Our target is a Phage-Barnase-EndoU-ColicinE5/D-RelE like nuclease 3 domain-containing protein from the DPANN group, and the stretch we work with may be just one domain of it. The binder is a nanobody of 120 residues, numbered straight along the chain, not by an antibody scheme.

Target: MGIIFEVIDKINRKIHLSMERWSHIRQHHPNVEYSEEVRETLLHPDKIIMDEREGVENCFKYFKHKNQKSRFLKVVVRFLNTNGFVLSAHFVRDIR

Starting nanobody: QVQLQESGGGLVQPGGSLRLSCAASGSIFDDLDFGWYRQDPGKGRELVALIFAEGITEYAGSVKGRFTISRDNAKNTVYLEMSSLKPEDTAVYYCNALVENESGELESFWGQGTQVTVSS

Folding the sequences together gives this model.
């Protein structure tokens, strides 16, 4: 199984983006042009909102230079213990 | 919409085995990620195991090596095979599906749950 990247967050949890999840993101959200945008959001989020679903966190980062109205990248991560998996990512207008 | 129905729960002795099933309908099963959660009375739901659409699995540390999640795309069914059961595994077990909607948001769908009781 291919891994695009693995990062360690501020509280020492591993989060990875698989090739399969990246292909899903690219197919459904083509304005997420680079996996580095996902990586940067996980490393340096502007805000993290805990989802009502246990083990799910939503990480947001603003991308000033995107030529579009929706400039916050929302990265959805599912955690099991200290391991996280990127489920999806897409741009939104506001942090919610 | 996705409808989920769990089955296979019951009363077992410590060290015993059970197989839970989650039948899914209403959406393209092959595209969905599934999870099993469990809930003790008066507590929140704990994530037990995940299986992604591509077949990759992950487990909570407390069940790793004892539980196996699997999927049968031909039968639109997800399974949780539980072995070496302990009294602390007693809970209502819920199947969960994640579906990406038209706006790109992930929505959760839940079954009604199936009771597993492990007692001596």
């Amino acid at each position: 199984m291919g891994i695009i990247f693995e990062v360690i967050d501020k509280i020492n949890r591993k989060i990875h983006l698989s090739m399969e999840r990246w292909s899903h993101i690219r197919q459904h959200h083509p304005n997420v042009e680079y996996s580095e945008e996902v990586r940067e959001t996980l490393l340096h989020p502007d805000k993290i909102i805990m989802d009502e679903r246990e083990g799910v966190e939503n990480c947001f980062k603003y991308f000033k230079h995107k030529n579009q109205k929706s400039r916050f990248l929302k990265v959805v991560v599912r955690f099991l213990n200290t391991n996280g998996f990127v489920l999806s990512a897409h741009f939104v207008r506001d942090i919610r | 919409q996705v409808q989920l129905q769990e089955s296979g729960g019951g009363l077992v002795q410590p060290g015993g085995s059970l197989r839970l099933s989650c039948a899914a309908s209403g959406s393209i099963f092959d595209d969905l990620d599934f999870g099993w959660y469990r809930q003790d009375p008066g507590k929140g739901r704990e994530l037990v195991a995940l299986i992604f659409a591509e077949g990759i699995t992950e487990y909570a540390g407390s069940v790793k090596g004892r539980f196996t999640i699997s999927r049968d795309n031909a039968k639109n069914t997800v399974y949780l095979e539980m072995s070496s059961l302990k009294p602390e595994d007693t809970a209502v077990y819920y199947c969960n599906a994640l579906v990406e909607n038209e706006s790109g948001e992930l929505e959760s769908f839940w079954g009604q749950g199936t009771q597993v009781t492990v007692s001596s």

The site is a mixed surface. One target helix offers Glu20, Arg21 and His24, with His28 and His29 close behind in sequence. The strands bring greasy residues, Val76, Leu80, Phe85 and Leu87, alongside charged Lys74 and Arg78, and a loop adds Arg53 and Glu54. So there is positive charge to answer and a hydrophobic patch to cover. Every structure and every binding outcome here is computed, by scoring modelled interfaces; nothing is measured. We change the nanobody, compare each variant with the best design so far, the baseline, and keep only what improves on it.

We begin with D30S + A53L + S108E. Here's what D30S + A53L + S108E does to this binder: it raises predicted affinity, by a large margin. In CDR2, Ala53 only grazes the target's Arg21, while Leu53 rests against target Glu20, Arg21 and His24. Residue 30, in CDR1, has no lasting contact before or after. Residue 108, in CDR3, lies against target Arg53 either way. The larger hydrophobic side chain at 53 probably helps, but the three changes arrive together, so none earns sole credit. All three carry forward, and this is the new baseline.

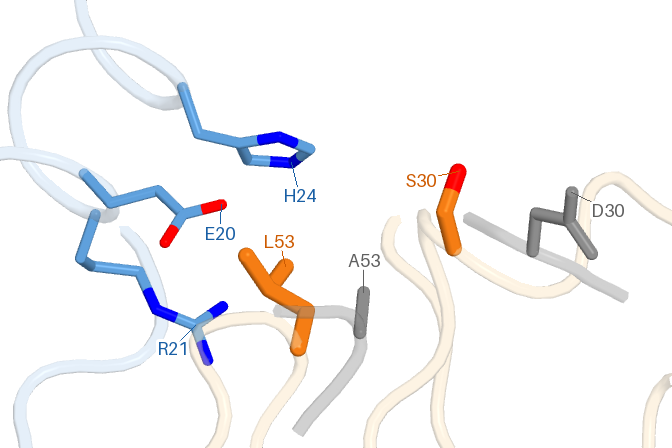
The D30S + A53L change, with the old side chains in gray, the new ones in orange and target residues Glu20, Arg21 and His24 in blue. Throughout, dashed lines are the polar contacts of just the one model drawn; a bond that most other predictions lack is treated as absent in the text.

Next is a single change in CDR3, E100N. Bearing the E100N substitution, the binder is predicted to bind the target less strongly. In the baseline, Glu100 hydrogen-bonds to target His29 and Ser88 and lies against His29. Asn100 keeps the bond to Ser88 and adds one to the backbone of Leu87, but loses His29 altogether. Asn is shorter and carries no negative charge, which may suit this histidine-rich corner less well. The baseline stays.

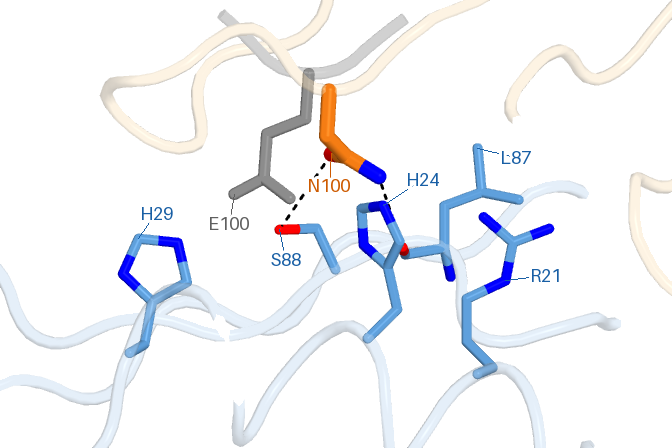
The E100N change beside target residues His24, His29, Leu87 and Ser88.

Now two neighbors in CDR2, F52W + L53R. The F52W + L53R mutant should bind the target far less avidly than the baseline, by prediction. Phe52 covers target Arg78, Phe85 and Leu87; Trp52 keeps only Phe85. Leu53 touches Glu20, Arg21 and His24; Arg53 keeps the first two but lands close to Arg21, positive against positive. That repulsion is a likely part of the loss. Elsewhere, the binder's Glu105 also gives up its salt bridge with target Lys74. The two changes can't be separated here, and neither is kept.

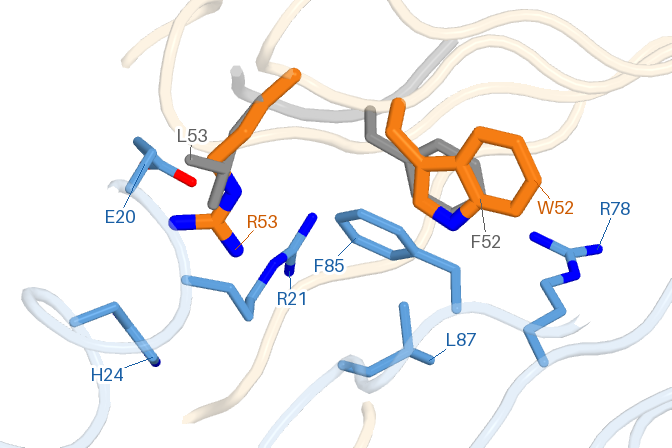
The F52W + L53R change near target residues Arg21, Arg78, Phe85 and Leu87.

We stay in CDR2 for E54L, on its own. The E54L variant's predicted binding to the target underperforms the baseline by a wide margin. Glu54 of the binder forms a salt bridge with target Arg21, hydrogen-bonds to Ser18, and sits against Ser18 and Glu20. Leu54 retains only the contact with Glu20. A hydrophobic side chain cannot replace a charge pair, and that is the probable reason. The neighbors Leu50, Phe52 and Leu53 also lose contacts as the loop resettles. The baseline keeps its glutamate.

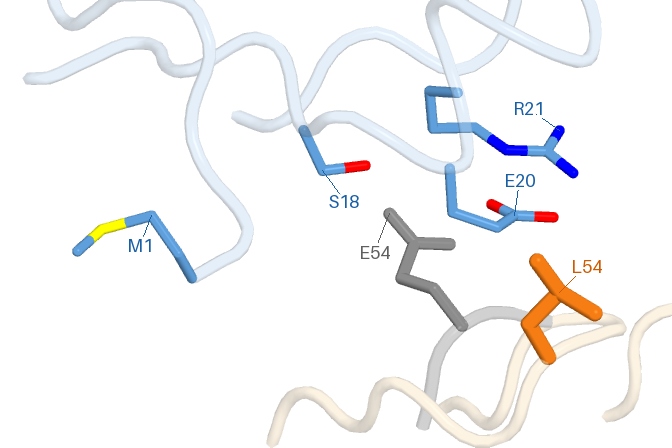
The E54L change facing target residues Ser18, Glu20 and Arg21.

One position back, we try F52L. F52L is likely, relative to the baseline, beneficial for binding the target, a plain gain in the predictions. It's a curious one, because the contacts shrink: Phe52 reaches target Arg78, Phe85 and Leu87, while Leu52 touches only Phe85. The binder's Glu54 does settle against Arg21 as well as bridging to it. Perhaps the smaller side chain lets its neighbor sit better, but the contacts don't really explain the gain. Leu52 joins the baseline.

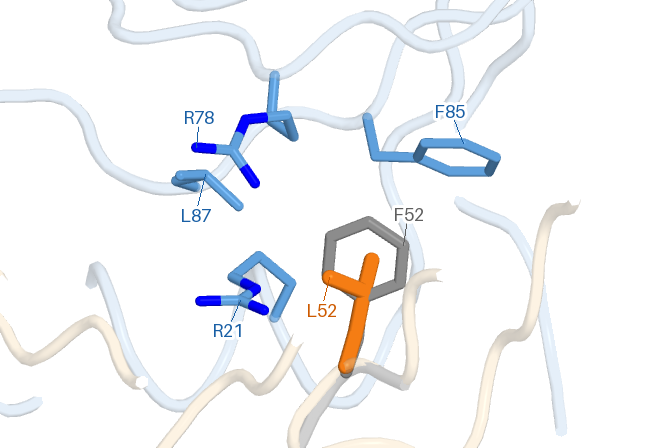
The F52L change beside target residues Arg78, Phe85 and Leu87.

The next variant pairs CDR2 with CDR3: E58D + E102S. If E58D + E102S is tested, it should come out about level with the baseline, on these predictions. Glu58 hydrogen-bonds to target Asn81 and Asn83 and lies over Leu80, Asn83 and Phe85. Asp58 keeps the bond to Asn83 and the cover over Leu80 and Phe85, and loses the rest. Residue 102 has no lasting contact in either form. Asp holds the same charge on a shorter side chain, which may be why so little changes. The baseline is unchanged.

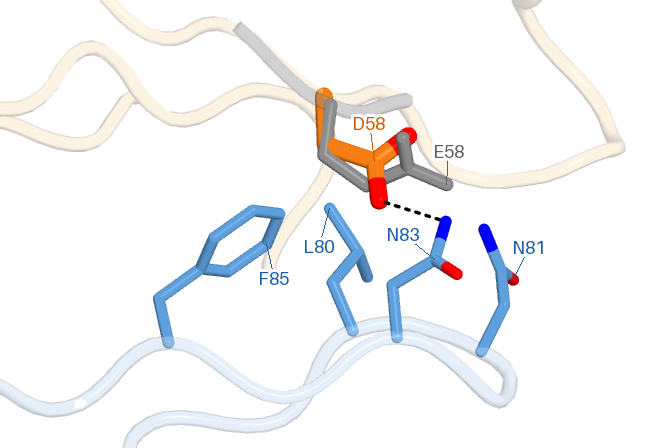
The E58D change over target residues Leu80, Asn81, Asn83 and Phe85.

Here is a bolder trio, L52G + E58F + G104P. Here's what L52G + E58F + G104P does to this binder: it keeps predicted affinity about unchanged. Gly52 barely reaches target Phe85, where Leu52 had rested. Phe58 gives up the hydrogen bonds to Asn81 and Asn83 but spreads over His16, Leu80, Asn83, Gly84 and Phe85. In CDR3, Pro104 lies against His29 and His90, which Gly104 only brushes. Meanwhile the binder's Glu54 loses its salt bridge with Arg21. The added bulk at 58 and 104 may offset those losses. None of the three is carried forward.

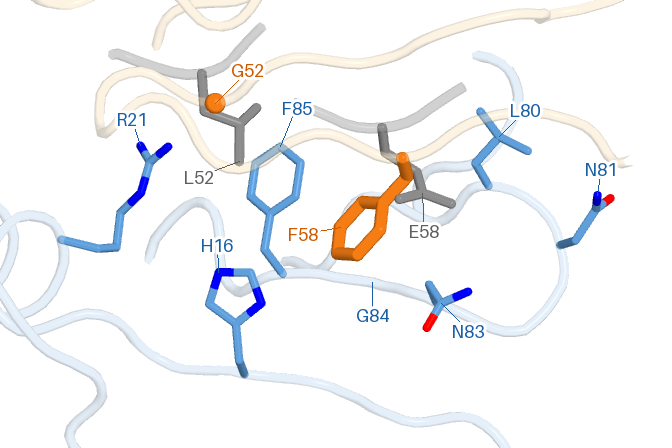
The L52G + E58F change near target residues His16, Leu80, Asn83 and Phe85.

Another CDR2 trio follows, L52N + E54T + I56F. Bearing the L52N + E54T + I56F substitution, the binder is expected to bind the target less strongly. Asn52 still meets target Phe85. Thr54 keeps Glu20 but drops the salt bridge with Arg21 and the hydrogen bond to Ser18. Phe56 trades Met1 for His16 and holds on to Phe85. The missing charge at 54 is the likeliest problem, though the trio cannot prove it. The baseline stands.

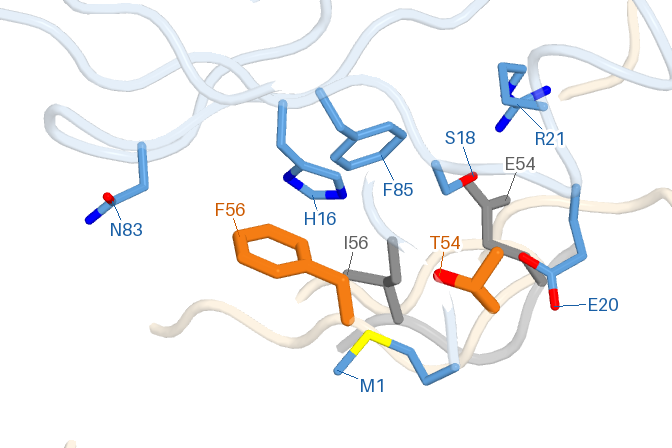
The E54T + I56F change near target residues His16, Ser18, Glu20, Arg21 and Phe85.

Still in CDR2, consider L53Y + E58Q. The L53Y + E58Q mutant should bind the target about as well as the baseline does, by prediction. Leu53 touches target Glu20 and Arg21; Tyr53 keeps Arg21 alone. Gln58 covers Leu80, Asn83 and Phe85 just as Glu58 does, without the hydrogen bonds to Asn81 and Asn83. Gln is close to Glu in size, so the preserved cover may be what matters. We keep the baseline as it is.

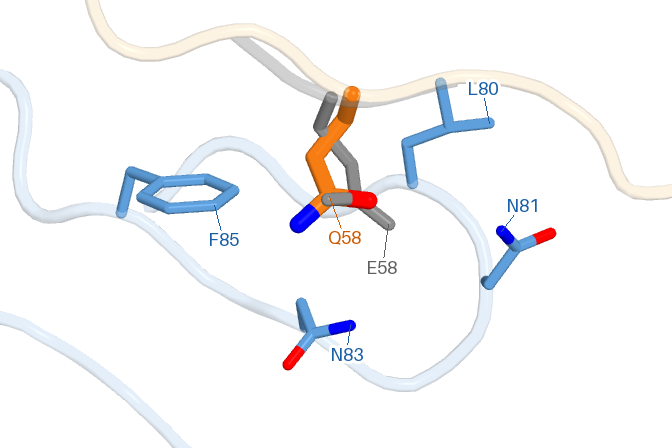
The E58Q change over target residues Leu80, Asn81, Asn83 and Phe85.

Asp returns at position 58, with a different partner in CDR3: E58D + V99L. The E58D + V99L variant's predicted binding to the target roughly parallels the baseline. Once more Asp58 holds target Leu80, Phe85 and the hydrogen bond to Asn83, and gives up the bond to Asn81. Residue 99 makes no lasting contact as Val or as Leu. With the charge retained at 58 and nothing touched at 99, a small effect is reasonable. The baseline does not move.

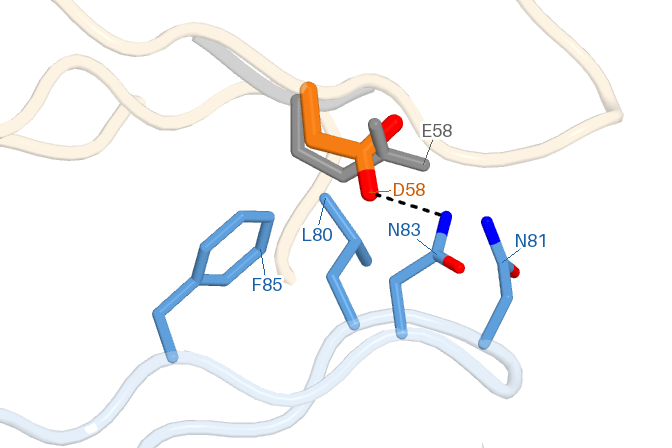
The E58D change, here made alongside V99L, over target residues Leu80, Asn81, Asn83 and Phe85.

In CDR1 we make one conservative change, D33E. D33E is likely, relative to the baseline, detrimental to binding the target, a plain loss in the predictions. Asp33 forms a salt bridge with target Arg21. Glu33 pairs with Arg78 instead, and the whole binder shifts. Framework Tyr37 loses its hydrogen bond to Arg78, framework Leu47 leaves Leu80, and Leu53 leaves Glu20. The charge is the same, so the extra length is the probable culprit. Asp33 stays.

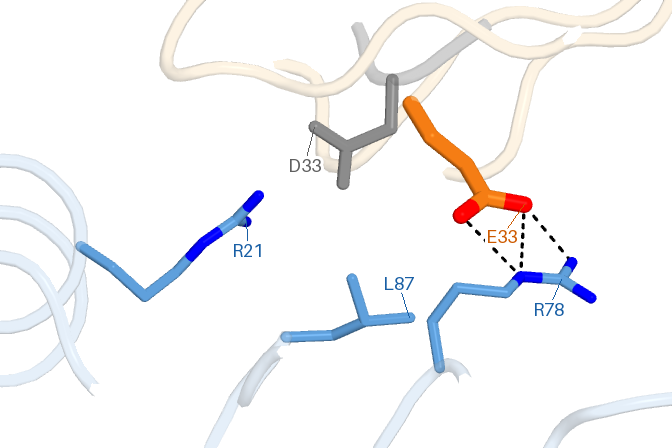
The D33E change between target residues Arg21 and Arg78.

Over to CDR3 for S103T + L106H + E108Q. If S103T + L106H + E108Q is tested, it should come out behind the baseline, the models suggest. Thr103 gains a backbone hydrogen bond to target His90. Residue 106 keeps its own backbone hydrogen bond to Arg53, and His106 sits against Val76 and Leu87 where Leu106 sits against Arg53 and Val76. Residue 108 lies on Arg53 throughout. These contacts don't account for the drop; losing the negative charge beside Arg53 may contribute. The baseline holds.

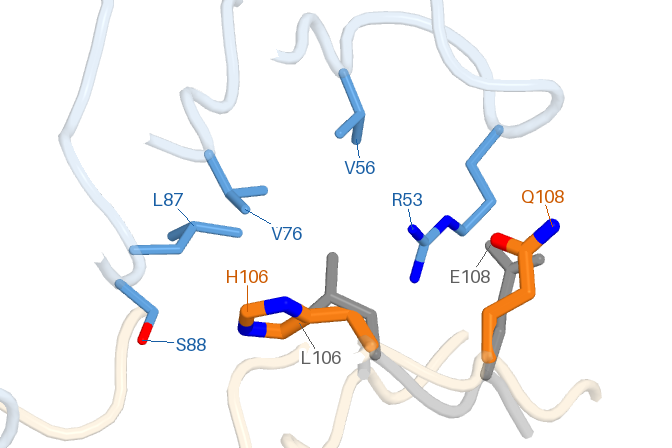
The L106H + E108Q change near target residues Arg53, Val76 and Leu87.

Back in CDR2, we pair L53F + E54L. Here's what L53F + E54L does to this binder: it lowers predicted affinity, and by a lot. Phe53 keeps target Glu20 but leaves Arg21. Leu54 also keeps only Glu20, so the salt bridge with Arg21 and the hydrogen bond to Ser18 are gone. E54L alone already brings a large predicted loss, so the missing charge probably accounts for much of this one. What Phe53 does by itself stays unknown. Neither change is adopted.

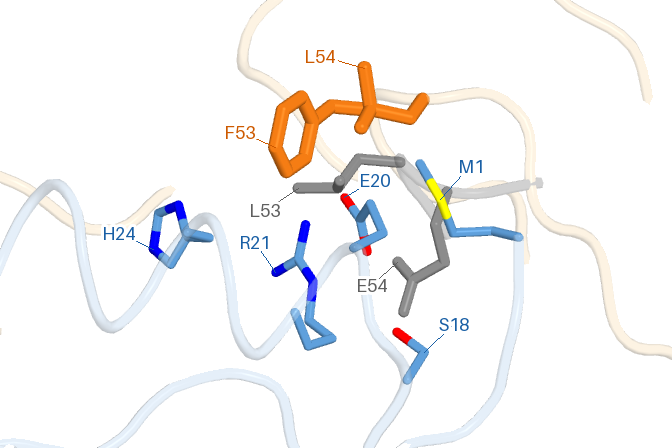
The L53F + E54L change near target residues Ser18, Glu20, Arg21 and His24.

Three CDR3 contact residues change at once in E100Q + E105Y + L106E. Bearing the E100Q + E105Y + L106E substitution, the binder is predicted to bind the target far less strongly. The baseline has Glu100 on His29 and Ser88, Glu105 bridging to Lys74, and Leu106 against Arg53 and Val76. For the variant, the model settles on no trustworthy arrangement, so there are no new contacts to read. Tyr105 cannot offer Lys74 a negative charge, which may be part of it. The baseline is kept.

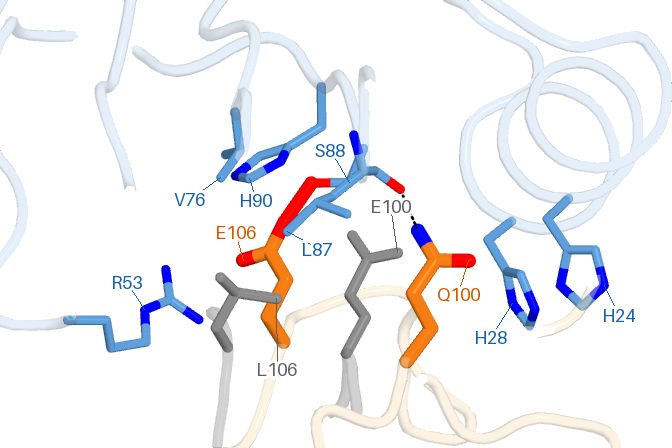
The E100Q + L106E change near target residues Arg53, Val76, Ser88 and His90.

CDR1 again, with D31E + L32I. The D31E + L32I mutant should bind the target more avidly than the baseline, a plain predicted gain. Asp31 has no lasting contact, while Glu31 just grazes target His24 and His28. Residue 32 touches nothing for long in either form. In CDR3, Gly104 gains a backbone hydrogen bond to His90, Glu105 a hydrogen bond to His90, and Leu106 a contact with Leu87. The longer acid may reach the histidines better, but the same CDR3 gains accompany E58D + E102S, which is only level. Both changes enter the baseline.

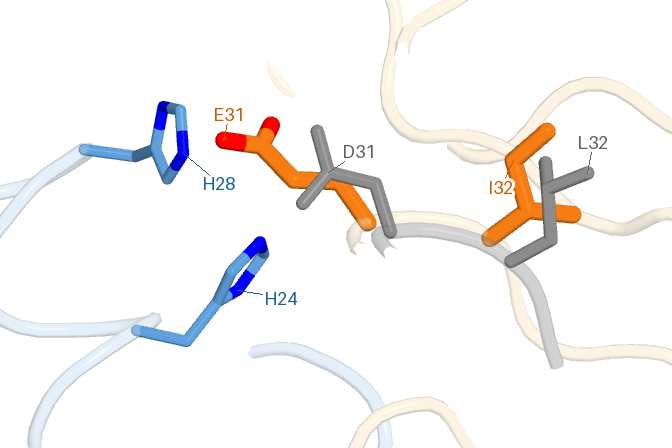
The D31E + L32I change near target residues His24 and His28.

From that new baseline comes E31Y + E100D. The E31Y + E100D variant's predicted binding to the target underperforms the baseline by a large margin. Tyr31 no longer grazes His24 and His28. Asp100 actually hydrogen-bonds to more of the target, reaching His24, His29 and Ser88, where Glu100 bonds only to His29. Yet framework Leu47 comes away from Arg78 and Leu80. Removing a negative charge near the histidines may hurt, but the local contacts alone don't explain so large a loss. The baseline remains.

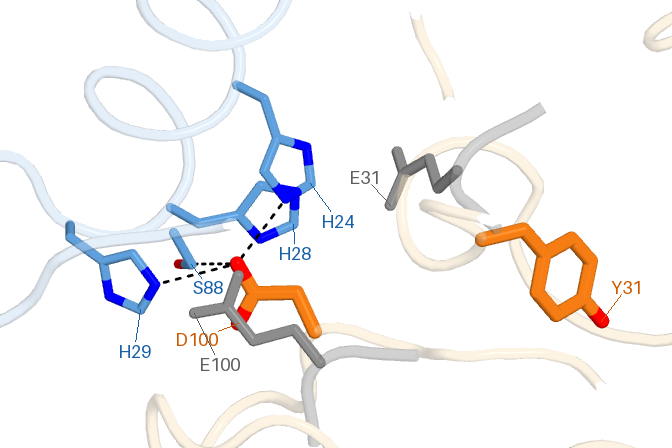
The E31Y + E100D change near target residues His24, His28, His29 and Ser88.

Then L53E + L98D + E105Q, spanning CDR2 and CDR3. L53E + L98D + E105Q is likely, relative to the baseline, strongly detrimental to binding the target, as modelled. In the baseline, Leu53 sits on target Arg21 and His24, Leu98 on Arg53, and Glu105 bridges to Lys74 and hydrogen-bonds to His90. Again the model offers no reliable placement for the variant. Neutral Gln105 cannot form that salt bridge, a plausible contributor among three changes. The baseline is untouched.

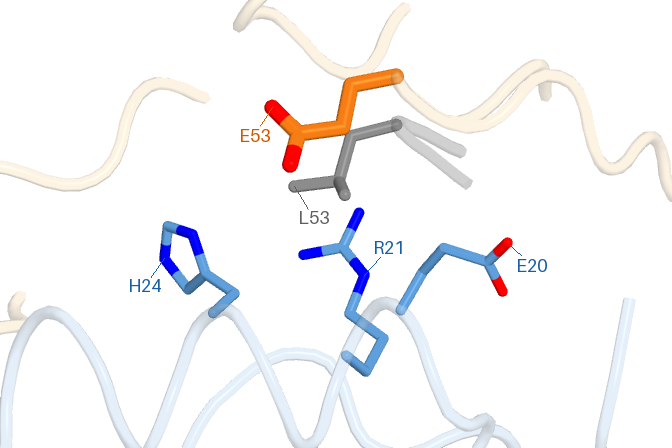
The L53E change near target residues Glu20, Arg21 and His24.

That closes the series. The overall best is the baseline carrying D30S, D31E, L32I, F52L, A53L and S108E, predicted to bind far better than the starting nanobody.

Final nanobody: QVQLQESGGGLVQPGGSLRLSCAASGSIFSEIDFGWYRQDPGKGRELVALILLEGITEYAGSVKGRFTISRDNAKNTVYLEMSSLKPEDTAVYYCNALVENESGELEEFWGQGTQVTVSS

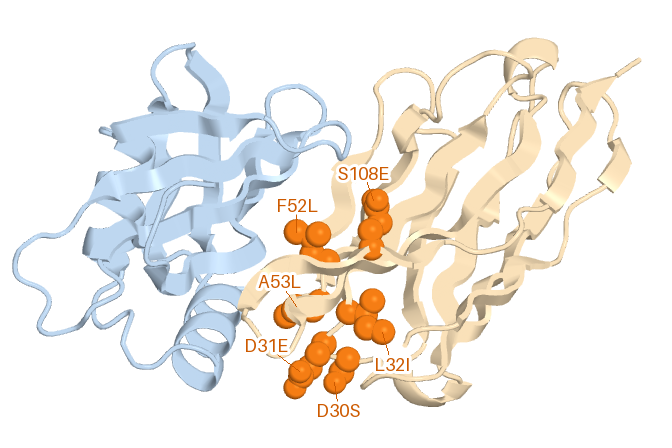
The whole final complex, with the target in pale blue, the binder in pale orange and the side chains that differ from the start as orange spheres.

So what does this target want from a binder? The predictions favor well-placed negative charge first. Glu54 answers target Arg21 and Ser18, and E54L alone is costly. Asp33 also pairs with Arg21, and even Glu is too much there. Glu100 suits His29; Asn is worse alone, and Asp and Gln appear only in losing combinations. Glu105 faces Lys74, and both replacements tried there sit in variants that fail badly, though never alone.

Next comes modest hydrophobic cover. Leu is favored over Phe at 52. At 53, Leu arrives with a large gain and Tyr looks tolerable, while Arg and Glu appear only in poor combinations. Leu98 and Leu106 seem worth keeping, with less certainty. Position 58 is forgiving: Asp, Gln and Phe all come out about level in their combinations. Glu at 31 and 108 accompanies gains, but neither is isolated.

What to avoid, then, is positive charge near Arg21, loss of the acids facing Arg21 and Lys74, and the assumption that more contacts mean better binding. F52L makes fewer, and the predictions still prefer it.